# Shaping a nanobody against an RCK N-terminal domain-containing protein

The target was an RCK N-terminal domain-containing protein, possibly a single domain of it. Its site was largely helical, with hydrophobic and aromatic side chains lying among charged ones.

Target sequence: MLIFGHPLINMQKFSHYKNIFIKTNVNCFDYNEQNIKSAKEEKVDFAIYVKNDDEVLLSNALGAKYILIEDENLAKIASKMAEFYMFDSKILFLLDNLENNLKKAYELSVDGVCLKSHIRQS

Starting nanobody: EVQLLESGGGEVQPGGSLRLSCAASGFTLSKYLMSWYRQAPGKQREWVSIILSSGNTLYAESVKGRFTISRDNAKNTLYLQMSSLRAEDTAVYYCARTDFSGSSGGGSPKVYWGQGTLVTVKP

Predicted structure:
């Protein structure tokens, strides 16, 4: 299981995308096809906050490195899709903290977790 | 009693065209993720195209630009328009409904299959 945001686990940094991609980081944004096109043209890693089944499937098909999910029911569906269609994208469940939430992520069969605090606003 | 009935298969020459149909009954087709699959002799069944309930479509790389999935909601029918057909497109084609939220038996989705329709592209 991937864990983003644990202080003893060294993982790639995540940044909220506003107007400039950070080439060393995973650039995070809501599903938006213009932003996806720009990220692909600049050859940067990106992750997408998804809100529904369509966005899960499309995000993988369009080459997102990670698919970020806050809703438990959507995370469960996304994990089934990822296994069935053999996604290259990894499903990350968004957490406020790690306490007692890793068991839930395991039960959802997601590829990992990402603390919301790991995703920098700058 | 979900039922899917494919039709429109047959023999064609290379470069030819066919339209496959899948008549759905027992459910409203437009509310579900619908797919076409194919299985060539001696090979595993493989995904060809998806139409989402939203109307968004996805294609396997091997058919992109040559095949078009569509639906007619009034007729509750799914279509696959195939053009520029090649010998490697020879397969039995299946219509499918895949439920990712309705699985009662664990992590595997429930898949409803049609009977299949044979497409043969002559060498």
């Amino acid at each position: 299981m991937l864990i983003f945001g644990h202080p003893l686990i060294n993982m790639q940094k995540f940044s909220h995308y506003k107007n400039i991609f950070i080439k060393t980081n995973v650039n995070c944004f809501d599903y938006n096809e213009q932003n996806i096109k720009s990220a692909k043209e600049e050859k940067v890693d990106f992750a997408i906050y998804v809100k529904n089944d369509d966005e899960v499937l499309l995000s993988n098909a369009l080459g997102a490195k990670y698919i970020l999910i806050e809703d438990e029911n959507l995370a469960k569906i996304a994990s089934k899709m990822a296994e069935f269609y053999m996604f290259d994208s990894k499903i990350l469940f968004l957490l406020d903290n790690l306490e007692n939430n890793l068991k839930k992520a395991y039960e959802l069969s997601v590829d990992g977790v990402c603390l919301k605090s790991h995703i920098r606003q700058s | 009693e979900v039922q899917l009935l494919e039709s429109g298969g047959g023999e064609v020459q290379p470069g030819g065209s066919l339209r496959l149909s899948c008549a759905a009954s027992g459910f409203t087709l437009s509310k579900y993720l619908m797919s076409w699959y194919r299985q060539a002799p001696g090979k595993q069944r493989e995904w060809v195209s998806i139409i989402l309930s939203s109307g968004n479509t996805l294609y396997a790389e091997s058919v992109k630009g040559r095949f078009t999935i569509s639906r007619d909601n009034a007729k509750n029918t799914l279509y696959l328009q195939m053009s520029s057909l090649r010998a490697e497109d020879t397969a039995v084609y299946y219509c499918a409904r895949t439920d990712f939220s309705g699985s009662s038996g664990g992590g595997s989705p429930k898949v409803y299959w049609g009977q299949g329709t044979l497409v043969t592209v002559k060498p």

Initially, the binder's CDR2 loop met target Asp54, while Phe100 of its CDR3 loop lay against target Lys80, Met81, Phe84 and Tyr85. All structures were modelled, so every effect on binding is a prediction. Each candidate was built from and compared with the reference, the best design so far, and only improvements were carried forward.

## CDR2 and the middle of CDR3

The first candidate carried Leu52Lys, and the predicted result was a large loss of binding relative to the reference. The leucine, in CDR2, had rested against target Asp54, whereas the variant could not be placed reliably. A nearby acid was apparently not enough to make lysine suitable here.

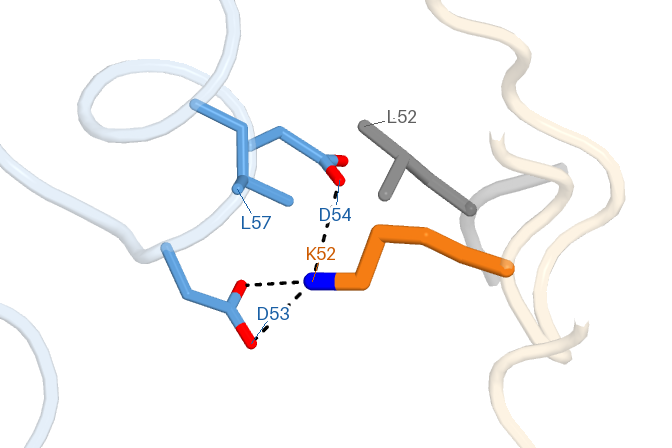
Leu52Lys, with the old side chain in gray, the new one in orange and target Asp53, Asp54 and Leu57 in blue. These views use one predicted model apiece and draw its polar contacts as dashes; some don't hold up in repeat predictions, and the text doesn't count them.

Set against the reference, Ser53Thr/Ser101Pro was predicted to bind more tightly. In CDR2, Thr53 only grazed target Asp54. In CDR3, Ser101 had brushed target Ile77, while Pro101 packed against target Lys80 and formed a backbone hydrogen bond with it. Binder Leu33 and Ser103 gained contacts as the framework's hold on target Phe84 and Tyr85 receded. Proline may have steadied the loop, but neither replacement was tested alone. Both entered the reference.

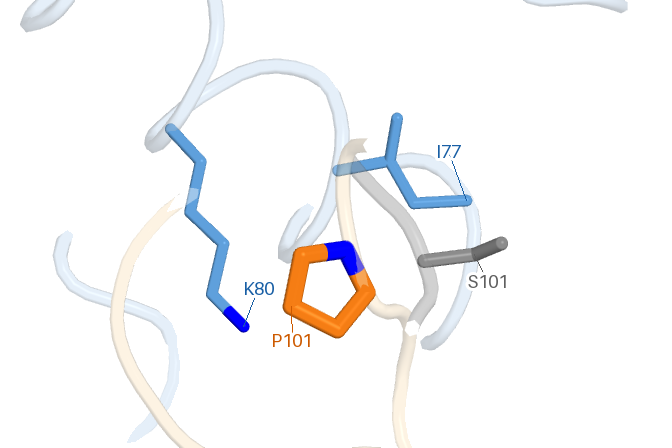
Ser101Pro beside target Ile77 and Lys80.

The Ile50Arg/Ser103Gly candidate engaged the target far less strongly in the model than the reference did. Binder Ile50 had lightly touched target Tyr85, and binder Ser103 had hydrogen-bonded to target Asn73. No convincing complex remained, perhaps because of the bulky new charge, a more flexible loop, or both.

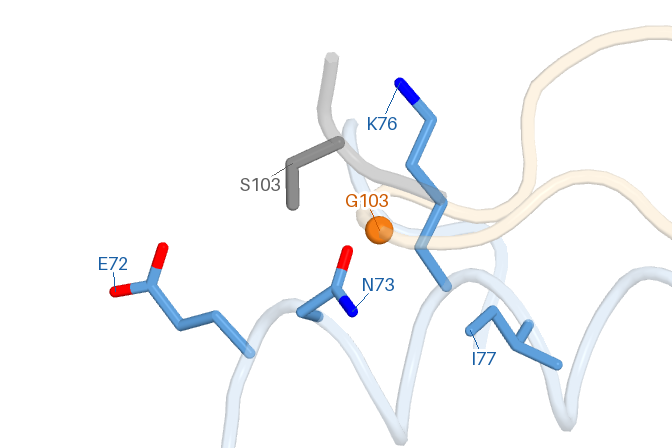
Ser103Gly, overlaid on the earlier pose, with target Glu72, Asn73, Lys76 and Ile77.

Given Ser103Thr, the model expected improved binding. Serine had bonded to target Asn73 through both backbone and side chain; threonine kept the backbone bond and added packing against target Lys76. Its extra methyl group probably suited the hydrocarbon part of that lysine. This candidate became the reference.

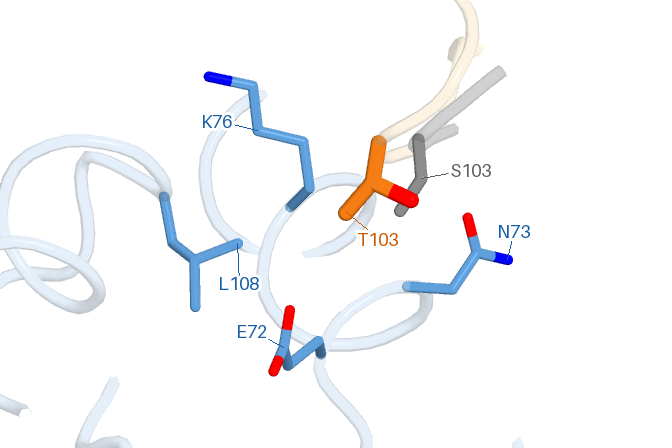
Ser103Thr among target Glu72, Asn73, Lys76 and Leu108.

## Around the target's aromatic patch

For Thr98Ile, the computed result was a large loss of binding. Both side chains at this CDR3 position contacted target Phe84, but binder Pro101 lost its backbone bond to target Lys80, and binder Thr103 left target Lys76. The larger residue may have shifted the loop, although these changes hardly explained the size of the loss.

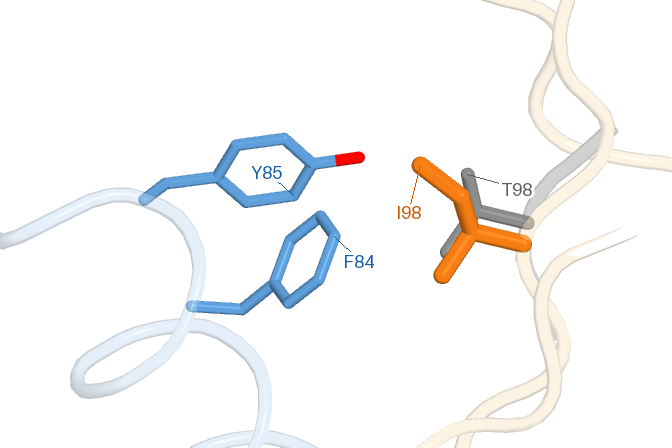
Thr98Ile next to target Phe84 and Tyr85.

Compared with the reference, Asn56Val/Phe100Val was predicted to bind far more weakly. Binder Asn56 had lain against target Leu58, and binder Phe100 had spanned the patch around target Met81 and Phe84. The candidate had no dependable binding mode. Valine probably could not fill the space of an aromatic ring, though the CDR2 replacement may also have contributed.

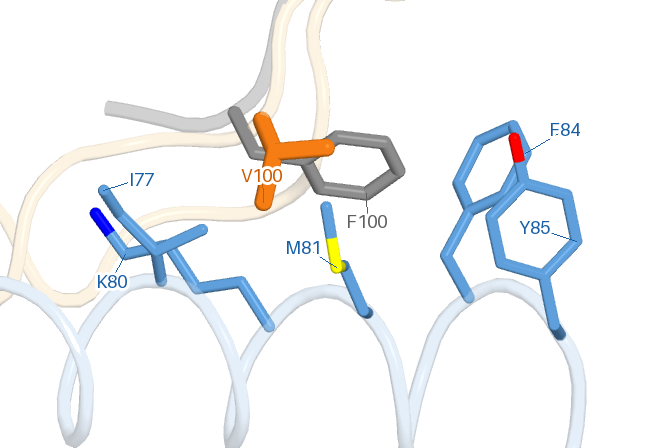
Phe100Val, overlaid on the earlier pose, with target Lys80, Met81, Phe84 and Tyr85.

The Pro101Tyr/Gly106Arg candidate was computed to engage the target less strongly than the reference. Binder Tyr101 reached target Asp53 and Ile77, hydrogen-bonding to the former, but gave up proline's hold on target Lys80. Binder Arg106 found no steady partner where glycine had skimmed that lysine. Binder Thr103 and Gly107 also lost backbone bonds, suggesting that the new contacts came at the expense of the loop's fit.

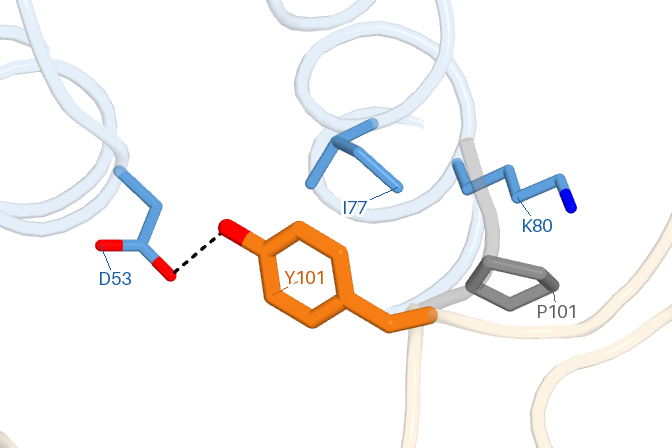
Pro101Tyr with target Asp53, Ile77 and Lys80.

## CDR1 and its neighbouring loops

With Leu33Ile/Ser54Gly/Pro109Leu, the model expected greatly diminished binding. The original residues, one in each CDR, had contacted target Leu57, Asp54 and Phe84, respectively, and the variant's position became uncertain. Altered branching, a lost hydroxyl and a less constrained backbone were all plausible causes that could not be separated.

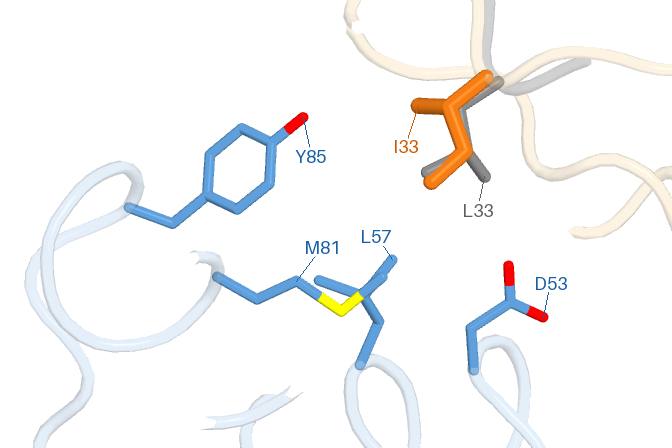
Leu33Ile near target Asp53, Leu57, Met81 and Tyr85.

When Leu33Lys/Leu52His/Gly102Val was examined, the prediction was a large loss of binding. Both binder leucines had packed against target Leu57, while binder Gly102 lay close to the target helix bearing Ile77. No credible complex emerged. Polar side chains may have suited the hydrophobic surface poorly, or valine may have crowded the helix.

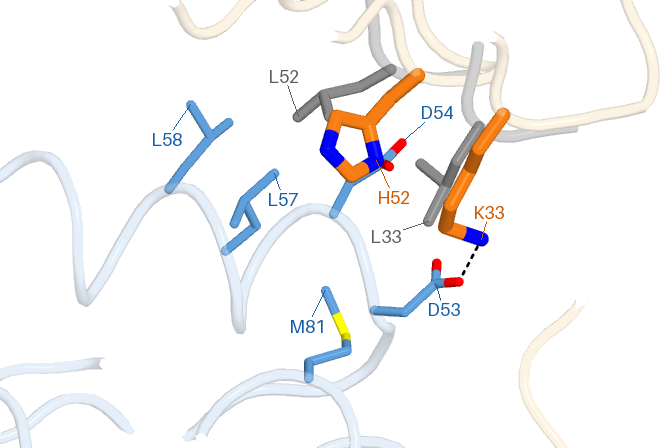
Leu52His and Leu33Lys with target Asp54, Leu57, Leu58 and Met81.

## CDR3 along the target helix

Gly107Ala and the reference were predicted to bind about equally. Alanine preserved glycine's backbone bond to target Lys80, an interaction that needs no side chain. Binder Pro101 lost its bond to that lysine and binder Thr103 its packing on target Lys76, so those same losses were unlikely to explain Thr98Ile by themselves. Glycine was retained.

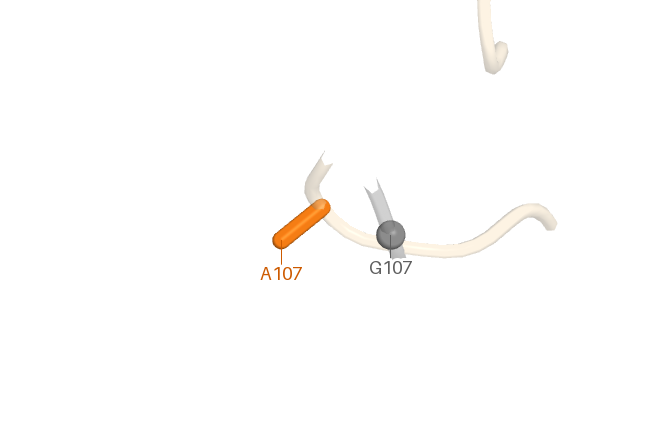
Gly107Ala, with no target residue near enough to be drawn.

The Phe100Tyr candidate engaged the target far less strongly in the model. Phenylalanine had nestled among target Lys80, Met81, Phe84 and Tyr85, yet adding a hydroxyl left no reliable placement. This largely nonpolar pocket presumably lacked either the room or a hydrogen-bonding partner for it.

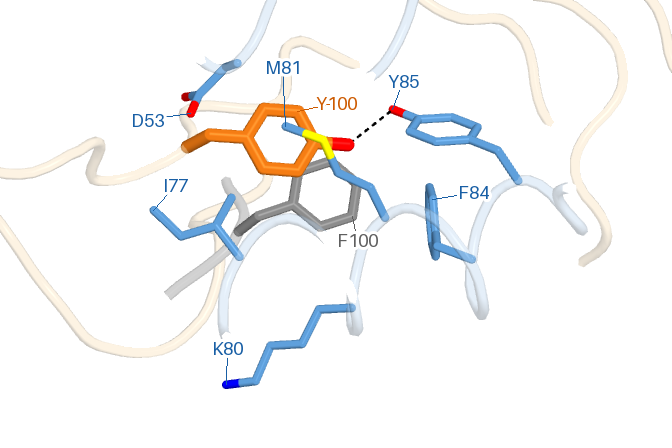
Phe100Tyr among target Lys80, Met81, Phe84 and Tyr85.

Given Gly107Asp, binding was expected to be essentially unaltered. Aspartate kept the backbone bond to target Lys80 and added a salt bridge to target Lys76, while binder Pro101 lost its backbone bond. Surface ion pairs often barely repay the cost of shedding water, which may have applied here. The replacement was not kept.

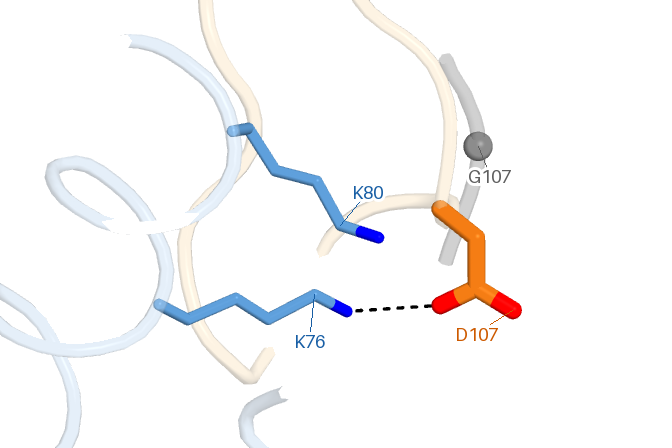
Gly107Asp beside target Lys76 and Lys80.

## The target's Asp54 region and the flanks of CDR3

For Ser54Tyr/Pro109Val/Val111Thr, the predicted result was a gain in binding over the reference. Binder Tyr54 traded serine's side-chain hydrogen bond with target Asp54 for packing, keeping the backbone bond, and binder Thr53 gained its own backbone bond there. In CDR3, Val109 extended proline's contact with target Phe84 to target Lys80, while Thr111 drew away from the ring. Broader packing may have helped, though no single replacement could be credited. All three entered the reference.

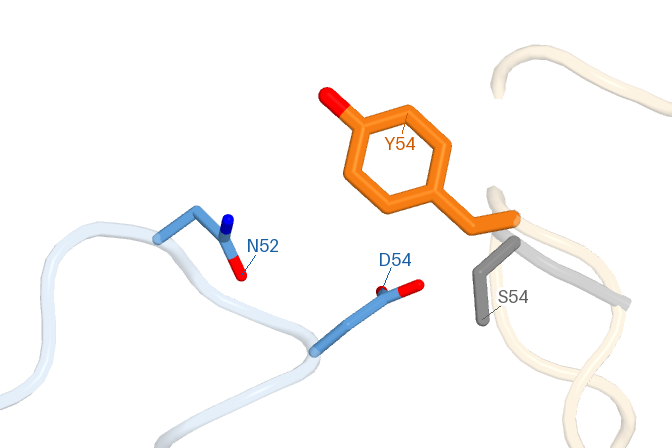
Ser54Tyr with target Asn52 and Asp54.

Against this reference, Leu33Met was predicted to bind about the same. Methionine exchanged leucine's contact with target Leu57 for target Asp53, Asp54 and Met81, and the binder's own Leu58 took up the vacated contact. Binder Pro101 lost its backbone bond. Gains and losses seemed to cancel, and leucine stayed.

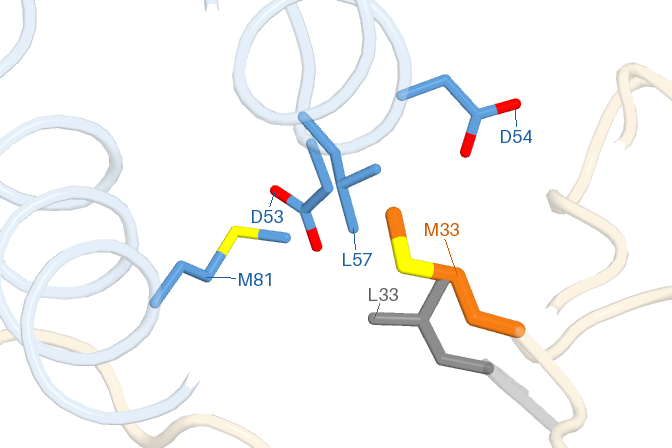
Leu33Met among target Asp53, Asp54, Leu57 and Met81.

The Tyr54Ser/Thr103Ser/Val109Met candidate was computed to engage the target far less strongly. The replaced residues had packed against target Asp54, Lys76 and Phe84, respectively, and no trustworthy arrangement remained. Both serines had been tolerated earlier, which cast suspicion on the long methionine or on the combination, without isolating either.

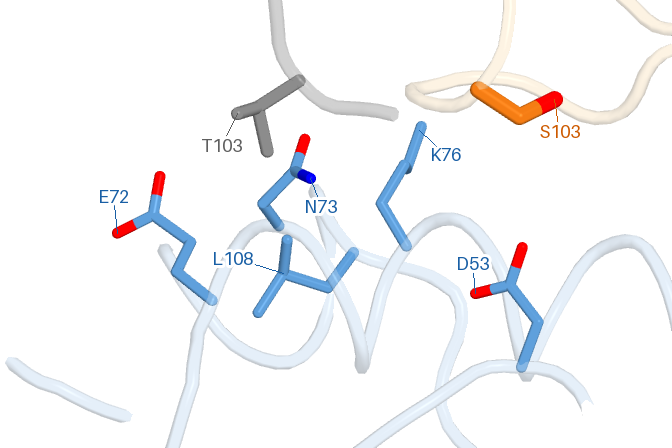
Thr103Ser, overlaid on the earlier pose, with target Glu72, Asn73 and Lys76.

With Leu52Ile, the model expected sharply diminished binding. Leucine had covered target Asp54, Leu57 and Leu58, whereas isoleucine scarcely reached Leu57. Binder Thr53, Pro101 and Thr103 also lost contacts. Because the two side chains are isomers, shape was the likely cause: branching nearer the backbone may have spoiled the fit.

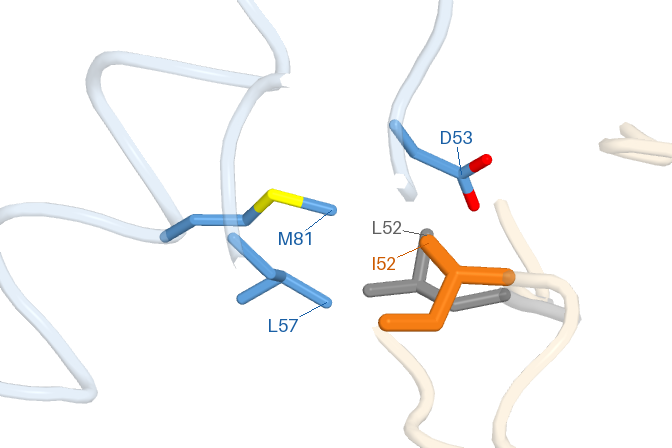
Leu52Ile, with the old binder overlaid on the new pose, near target Asp53, Leu57 and Met81.

## The interface as a whole

The best design carried Ser53Thr/Ser54Tyr/Ser101Pro/Ser103Thr/Pro109Val/Val111Thr. It was predicted to bind far better than the starting nanobody, with a confidently modelled interface.

Final sequence: EVQLLESGGGEVQPGGSLRLSCAASGFTLSKYLMSWYRQAPGKQREWVSIILTYGNTLYAESVKGRFTISRDNAKNTLYLQMSSLRAEDTAVYYCARTDFPGTSGGGSVKTYWGQGTLVTVKP

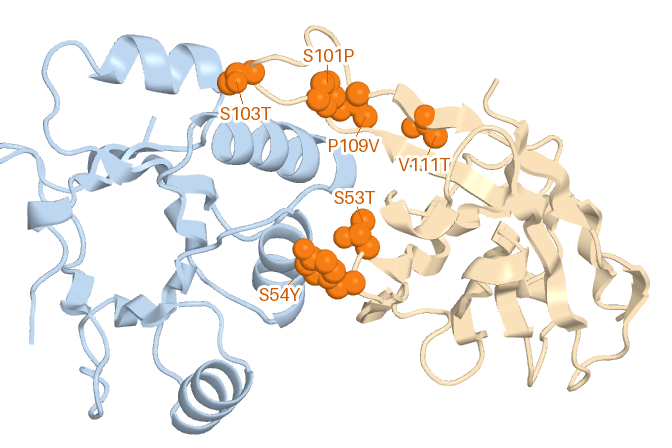
The final complex, with the target in pale blue, the binder in pale orange and side chains that differ from the start as orange spheres.

The predictions favored two closely fitted hydrophobic anchors on the binder: Phe100 against target Met81, Phe84 and Tyr85, and Leu52 against target Leu57 and Leu58. Around them, they favored small threonines, at binder position 98 beside target Phe84 and at 103 beside target Asn73 and Lys76. As parts of combined replacements, they also favored binder Thr53 and Tyr54, with backbone bonds to target Asp54, and the compact, nonpolar binder Pro101 and Val109 against target Lys80.

Methionine at binder position 33 and alanine or aspartate at 107 were tolerated without predicted benefit. The clearest things to avoid, according to the models, were a positive charge or altered branching at binder position 52, a hydroxyl on the ring at 100, and the bulkier isoleucine at 98.